# Designing a minibinder against bacterial RNA polymerase subunit sigma-24

Target sequence: MQDLTDKELMLKYQQGDTAVMNELLRRYKNPVYHFVLRLSQDAAFAQDIAQEVFVRIHTHRAYYKPCGKFSTWLFSIAHNLCISHLRKKKWHVLWPRSKEDPDKLVEFESSELSPKDVAENNDFSAVLKRCIQGLPFLQKEALILREYQNLDYGEISKILKKSLGAVKTLIHRARLNLKQKLLPHFKEIAGGYDE

Starting binder: MDEEKIRRIVRELIKKLEDKGEFQVLDVEYAQTEEEARRHLAEIVAILRKILYKKGYPPKSPEEHRELTRIIIDVIFEIIREYAEEEEKQ

Predicted starting complex, target first:
Amino acid sequence: MQDLTDKELMLKYQQGDTAVMNELLRRYKNPVYHFVLRLSQDAAFAQDIAQEVFVRIHTHRAYYKPCGKFSTWLFSIAHNLCISHLRKKKWHVLWPRSKEDPDKLVEFESSELSPKDVAENNDFSAVLKRCIQGLPFLQKEALILREYQNLDYGEISKILKKSLGAVKTLIHRARLNLKQKLLPHFKEIAGGYDE
Amino acid sequence: MDEEKIRRIVRELIKKLEDKGEFQVLDVEYAQTEEEARRHLAEIVAILRKILYKKGYPPKSPEEHRELTRIIIDVIFEIIREYAEEEEKQ
């Protein structure tokens, strides 16, 4: 089974070869787990979603179409499960209940970075991880799919259900936002280069 | 203020700005906490308000300012609901 492509595995799986699942888990359990972990920073959630992804692969195996990449279908399932969880908040329904002062709803205290937060940790990896978590969700997801799963823009377009142009812009804005969020940490680290 | 005209302009601006990637209204809905959702909403409203002022729609009073904000928020939530309905068709 190690010599079979993902497409060949899924075709055998559709024909009743249940041993295929062991090879799919070997290939994709960790990539899916880490994708959700990077999105959520919640290990228990990432474990639950990763398990549910493979349950969905099993129950929906008849719907797999070999005309596209398996990884695109796999991460589409993961995306949909994450979105289903996030939509349970229903912010757009909860807030119109009190319309007494719309300016107060959008009045926001800035708490982007405190001097203490900026000064507490100079580990670049930890700082980068926090900055990624601060991105808007769709920017973060597009960035993670591109940089950590090495999917091309067309594949990301199918996963996120956004046009190719929108995906390119999401990733561009994610990178720009990270640059701006990382800038204060570079100034502190650099110390002697403040111009 | 002509609310129907402003609503149409705001809707067109949101569509254009989403296509440009300036923001995504769904990031409000996808927020994990109320504070995060409010931050996203406030950022989008600020962008739209700034553009409307430049296009010749500055509020003439505090009441018009509040009404303009309400119109913008209502349109954002209408679009979020439209996206949610499209997802349910699957």

All structures and outcomes here are computed predictions, and none has been tested experimentally.

## Variant 1

Binder Ala42 and Arg66 rest against target Val106 and Asp101, respectively, while Ala84 grazes target Arg87. Is Ala42Thr/Arg66Pro/Ala84Gln a help, a hindrance, or neither?

Neither, by prediction, so the starting design stays. Thr42 keeps its partner, Pro66 loosens its contact, and Gln84 settles against target Arg87. Small gains and losses may cancel.

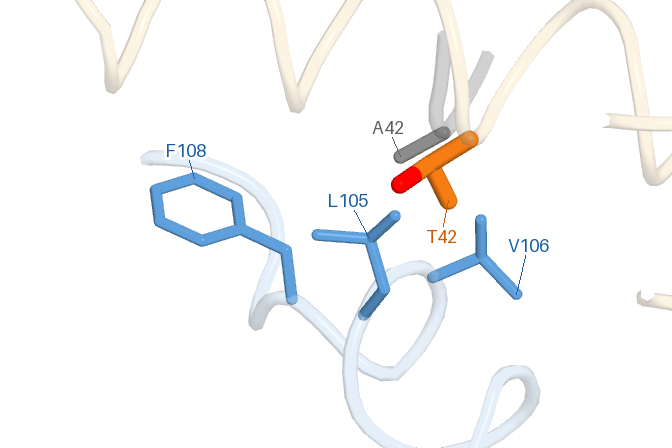
Ala42Thr near target Leu105, Val106 and Phe108, with the old side chain gray, the new one orange and target residues blue. Dashes in these pictures mark polar contacts in a single prediction; only those that persist from model to model count as bonds in the text.

## Variant 2

Binder Tyr30 lies against target Ile83, Leu86, Phe137 and Leu138, and His65 hydrogen-bonds to target Asp103. What does Tyr30Phe/His65Arg do to binding?

It strengthens predicted binding and becomes the best design so far. Phe30 trades target Leu138 for Arg87, and Arg65 forms a salt bridge with Asp103. Removing a hydroxyl from a greasy patch and pairing opposite charges could each contribute.

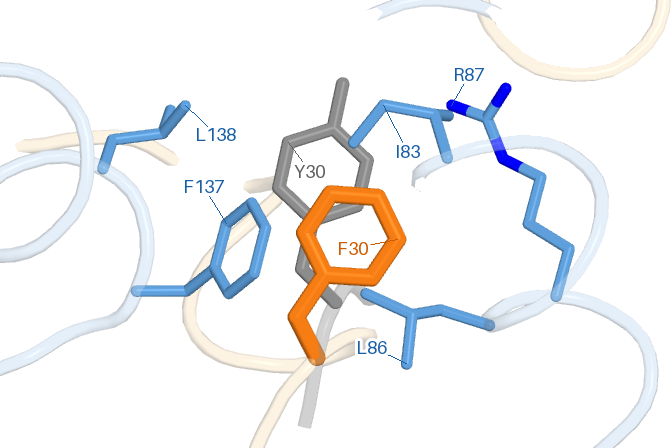
Tyr30Phe among target Ile83, Leu86, Arg87, Phe137 and Leu138.

## Variant 3

Binder Lys20 hydrogen-bonds through its backbone to target Thr169, and Ile73 touches target Pro102. Does Lys20Leu/Ile73Leu enhance binding?

No, predicted binding is essentially unaltered, and neither mutation is kept. The backbone bond survives, needing no particular side chain. Leu73 adds target Trp95, Leu105 and Val106, perhaps offset by binder Glu34 and Ala37 leaving Trp95.

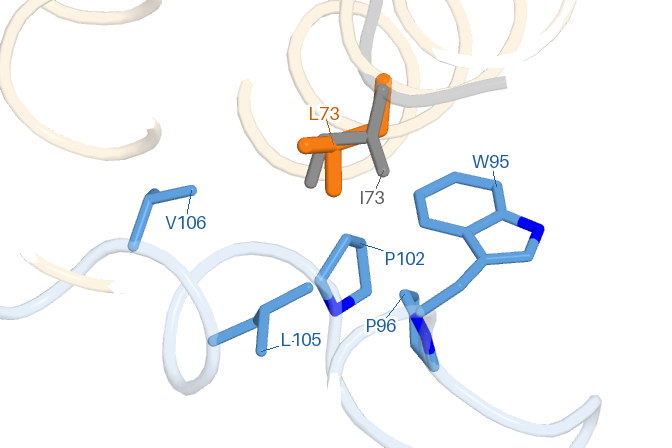
Ile73Leu near target Trp95, Pro102, Leu105 and Val106.

## Variant 4

Binder Asp27 touches target Pro136 and hydrogen-bonds to the backbone of Phe137 and Leu138; binder Ala84 meets target Arg87. Does Asp27Val/Ala84Trp improve or worsen binding?

It greatly worsens predicted binding and is dropped. The binder cannot be placed reliably. Valine's side chain cannot make aspartate's hydrogen bonds, a plausible cause, though tryptophan's bulk may also matter.

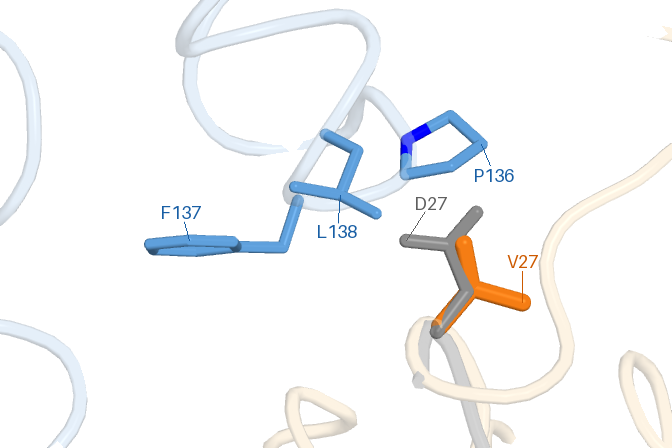
Asp27Val, laid onto the earlier design's pose, beside target Pro136, Phe137 and Leu138.

## Variant 5

Binder Gly21, in a loop, skims target Ala166, Thr169 and Arg173, while Ala84 meets target Arg87. Is Gly21Asn/Ala84Asp a help, a hindrance, or neither?

A predicted hindrance, so it is discarded. The binding arrangement becomes too uncertain for contacts to explain why. The loop may need glycine's flexibility, or aspartate may unsettle the last helix.

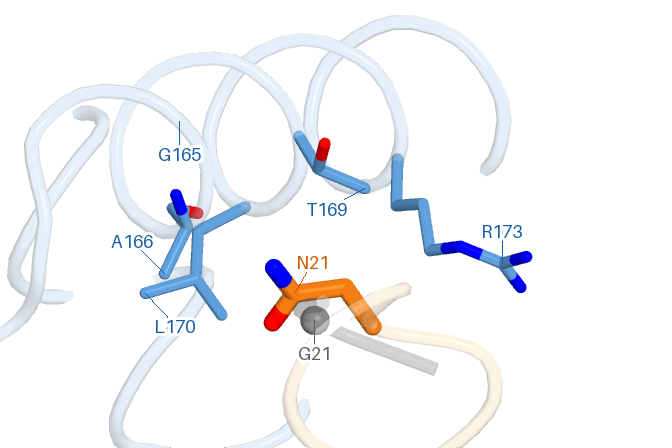
Gly21Asn near target Ala166, Thr169 and Arg173.

## Variant 6

Binder Gln32 grazes target Gln133 and Lys140, and Arg66 lies along target Asp101 and Pro102. What does Gln32Met/Arg66Ala do to binding?

It weakens modelled binding and is set aside. Met32 only brushes target Ser40 and Trp91, and Ala66 hardly reaches Pro102 and Asp103. Lost packing may contribute, but neither mutation is isolated.

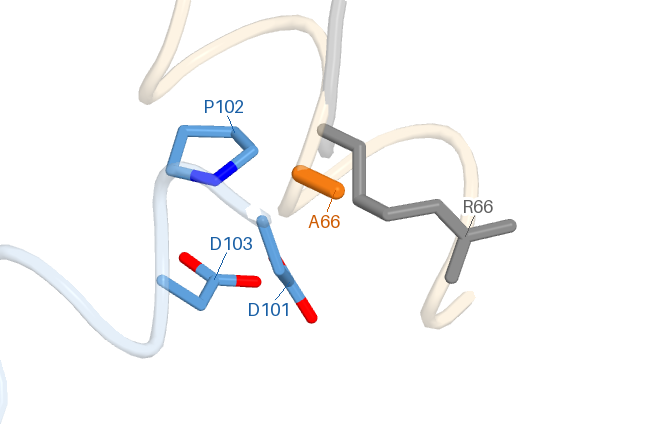
Arg66Ala beside target Asp101, Pro102 and Asp103.

## Variant 7

Binder Ala31 contacts target Trp91, Arg66 meets target Asp101 and Pro102, and Phe77 covers target Trp95 and Pro96. Is binding enhanced by Ala31Gly/Arg66Lys/Phe77Ile?

No, it is predicted to diminish, and the variant is dropped. Gly31 and Ile77 have no lasting target contacts, and Lys66 has only faint ones. The smaller residues probably leave the surface less well covered.

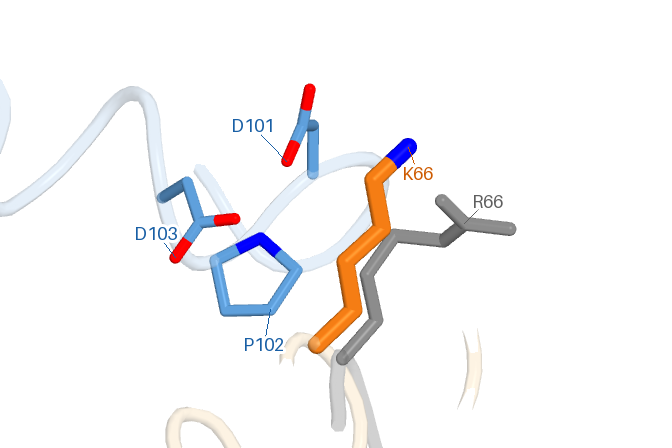
Arg66Lys beside target Asp101, Pro102 and Asp103.

## Variant 8

Binder Leu26 brushes target Arg87 and Leu138, Glu36 grazes target Leu135, and Arg81 has no consistent target partner. Does Leu26Glu/Glu36Gln/Arg81Met improve or worsen binding?

It improves predicted binding, and all three mutations carry forward. Glu26 forms salt bridges with target Arg87 and Lys162, Gln36 skims target Gln133, and Met81 rests on target His92. An acid between two positive groups is an attractive explanation, though its share is unknown.

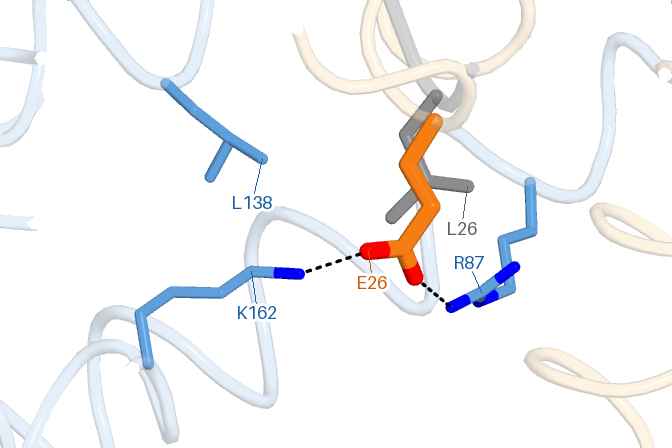
Leu26Glu near target Arg87, Leu138 and Lys162.

## Variant 9

Binder Thr69 touches target Pro102 and hydrogen-bonds to Asp103; binder Ile80 grazes target Arg87 and His92. What is the verdict on Thr69Ile/Ile80Ser?

A hindrance in the prediction, so it is not kept. Ile69 touches target Pro102 and Val106 but lacks the hydroxyl to bond with Asp103, which may be the cost. Ser80 retains only a glancing contact with Arg87.

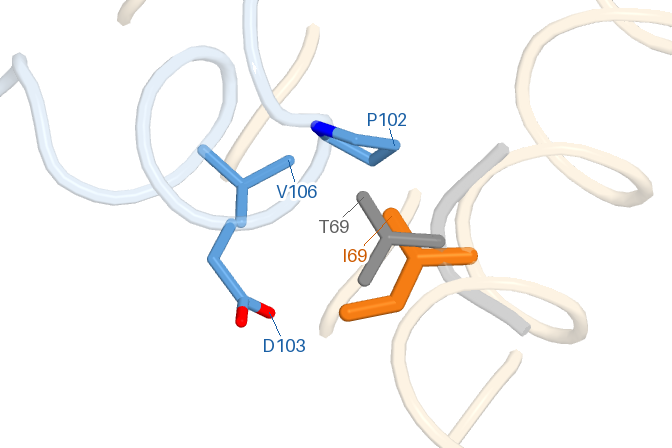
Thr69Ile near target Pro102, Asp103 and Val106.

## Variant 10

Binder Phe23 makes no lasting target contact, and His40 sits against target Pro136. What does Phe23Ile/His40Asp do to binding?

It strengthens computed binding, giving a new best design so far. Ile23 still lacks a target partner, Asp40 still meets Pro136, and binder Gln36 gains a hydrogen bond to target Gly134's backbone. These contacts do not clearly explain the gain.

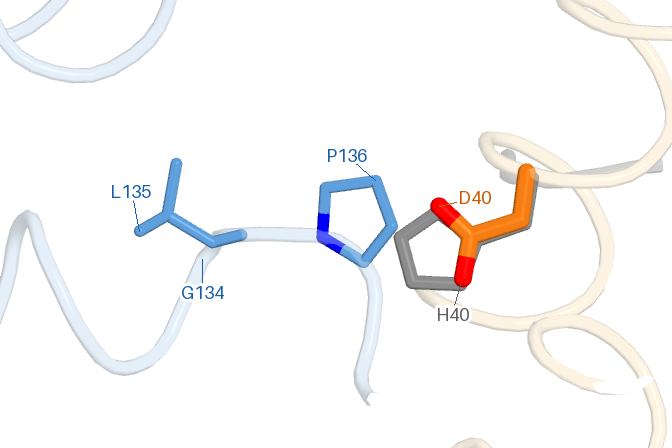
His40Asp beside target Gly134, Leu135 and Pro136.

## Variant 11

Binder Arg38 lies across target Trp95 and Leu105 and hydrogen-bonds to Lys104's backbone; binder Arg70 touches target Pro102. Does Arg38Leu/Arg70Ile enhance binding?

No, predicted binding diminishes, and both arginines stay. Ile70 keeps its contact, but Leu38 scarcely reaches Leu105. Position 38 probably benefits from arginine's length and polar tip.

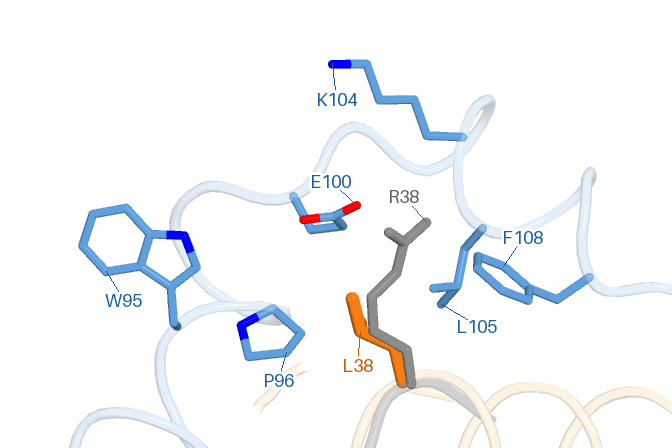
Arg38Leu near target Trp95, Lys104 and Leu105.

## Variant 12

Binder Glu26 bridges target Arg87 and Lys162, and binder Tyr83 brushes that arginine. Does Glu26His/Tyr83Gln improve or worsen binding?

It worsens modelled binding and is discarded. Both new residues merely graze Arg87. Losing the salt bridges is the likeliest cause, since histidine offers no negative charge.

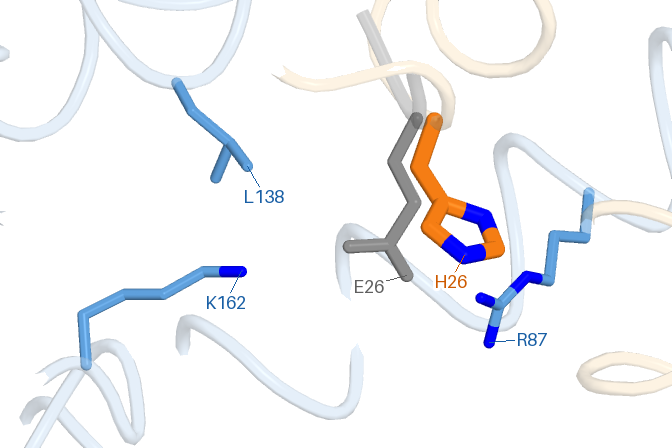
Glu26His near target Arg87, Leu138 and Lys162.

## Variant 13

Binder Glu18 skims target Ala166, while Asp27 bonds to the target backbone at Phe137 and Leu138. Is Glu18Lys/Asp27Tyr a help, a hindrance, or neither?

A severe predicted hindrance, and it is dropped. No dependable binding arrangement emerges. Together with variant 4, this suggests that the small carboxylate is an anchor, although each replacement comes with another mutation.

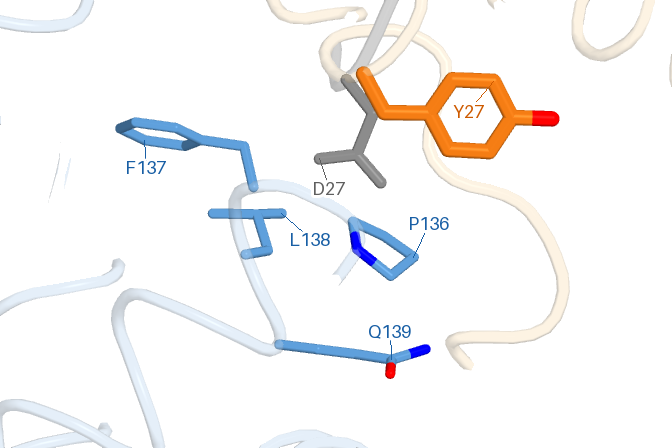
Asp27Tyr beside target Pro136, Phe137, Leu138 and Gln139.

## Variant 14

Binder Gln32 now hydrogen-bonds to target Lys140 and Ser40's backbone; binder Glu43 has no regular target contact. What does Gln32Met/Glu43Arg do to binding?

Nothing notable: predicted binding holds steady, and neither mutation is adopted. Met32 nestles against target Ser40 and Leu86, and Arg43 grazes target Pro136. Packing may compensate for the lost hydrogen bonds.

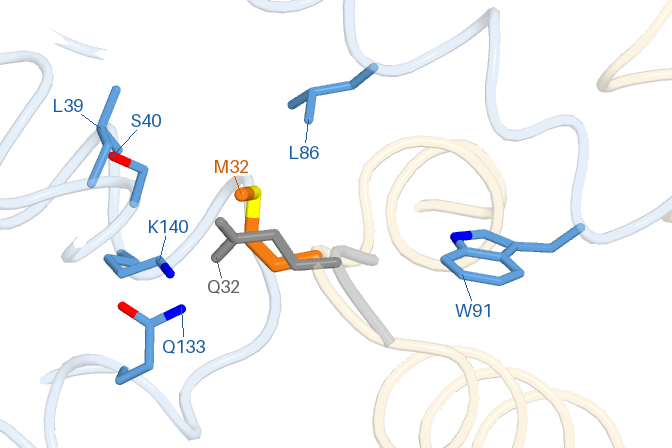
Gln32Met near target Ser40, Leu86 and Lys140.

## Variant 15

Binder Lys20 bonds through its backbone to target Thr169, and binder Glu87 brushes target Arg87. Is binding enhanced by Lys20Thr/Glu87Tyr?

No, computed binding is essentially unaltered, so the best design so far stands. Thr20 preserves the bond. Tyr87 lies against target Asn80, Ser84 and Arg87 and hydrogen-bonds to Asn80's backbone, but binder Glu34 and Arg38 lose packing against target Trp95, possibly cancelling any benefit.

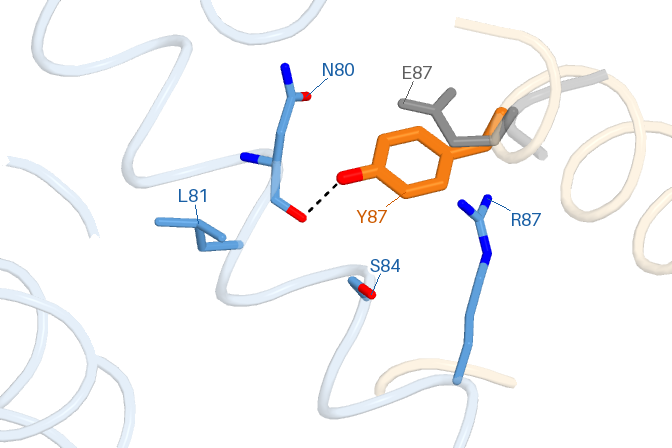
Glu87Tyr near target Asn80, Ser84 and Arg87.

## Variant 16

Binder Glu35 lacks a stable target contact, and Val45 touches target Val106. Does Glu35Phe/Val45Ile improve or worsen binding?

It sharply worsens predicted binding and is rejected. The binder's placement becomes unreliable, so contacts offer no explanation. An exposed aromatic ring or crowding near Val106 are only guesses.

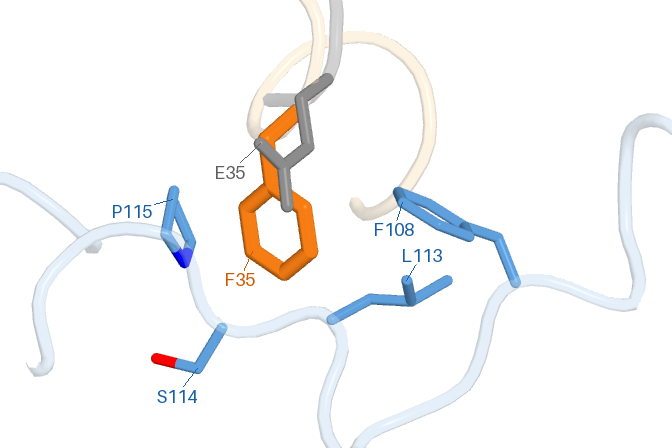
Glu35Phe, laid onto the earlier design's pose, near target Phe108, Leu113, Ser114 and Pro115.

## Variant 17

Binder Phe30 nestles among target Ile83, Leu86, Arg87, Phe137 and Leu138; binder Leu41 meets target Trp95, Leu105 and Val106. What is the verdict on Phe30Lys/Leu41Phe?

A major hindrance by prediction, so it is discarded. Lys30 keeps Ile83 and Phe137 but brings positive charge close to Arg87, while Phe41 retains only Trp95. Repulsion and poorer hydrophobic packing probably both hurt.

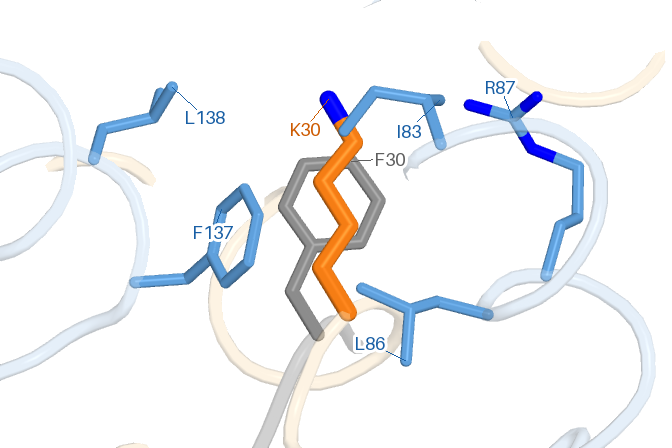
Phe30Lys among target Ile83, Leu86, Arg87, Phe137 and Leu138.

## Variant 18

Binder Glu29 forms a salt bridge with target Arg87, which binder Ala84 just brushes. What does Glu29Phe/Ala84Glu do to binding?

It greatly weakens predicted binding and is dropped. Phe29 lies against target Arg87 and His92, and Glu84 hydrogen-bonds to His92. These apparently cannot replace the salt bridge and the packing that binder Arg38 and Leu41 lose at target Leu105.

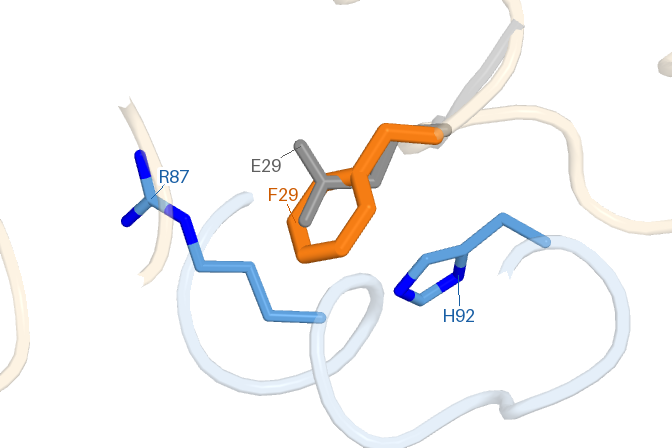
Glu29Phe beside target Arg87 and His92.

## What does this target want from a binder?

The best design overall is variant 10, predicted to bind far better than the start. It carries Phe23Ile/Leu26Glu/Tyr30Phe/Glu36Gln/His40Asp/His65Arg/Arg81Met.

Final binder: MDEEKIRRIVRELIKKLEDKGEIQVEDVEFAQTEEQARRDLAEIVAILRKILYKKGYPPKSPEERRELTRIIIDVIFEIIMEYAEEEEKQ

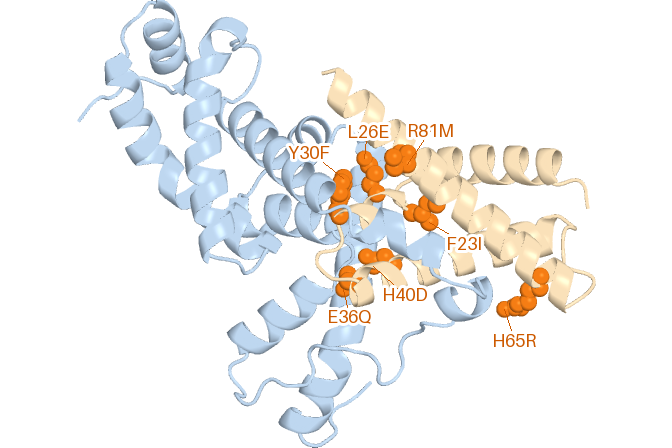
The final complex, with the target pale blue, the binder pale orange and side chains that differ from the start as orange spheres.

Because mutations come in groups, individual roles remain inferences. On the binder's second helix, the predictions favor acids at 26 and 29 facing target Arg87, with 26 also reaching target Lys162. They favor aspartate at 27 for the backbone of target Phe137 and Leu138, and phenylalanine at 30 for the neighboring hydrophobic patch.

Along the target stretch from Trp95 to Val106, they favor the binder's long Arg38, aliphatic Leu41 and Val45, and aromatic Phe77. Target Asp103 appears best served by a positive charge at binder position 65 and a hydroxyl at 69.

The predictions disfavor positive charge at 30, extra bulk at 41, and hydrophobic replacements for the polar side chains at 27, 29, 38 and 69. New contacts seem to bring little when existing ones are lost elsewhere.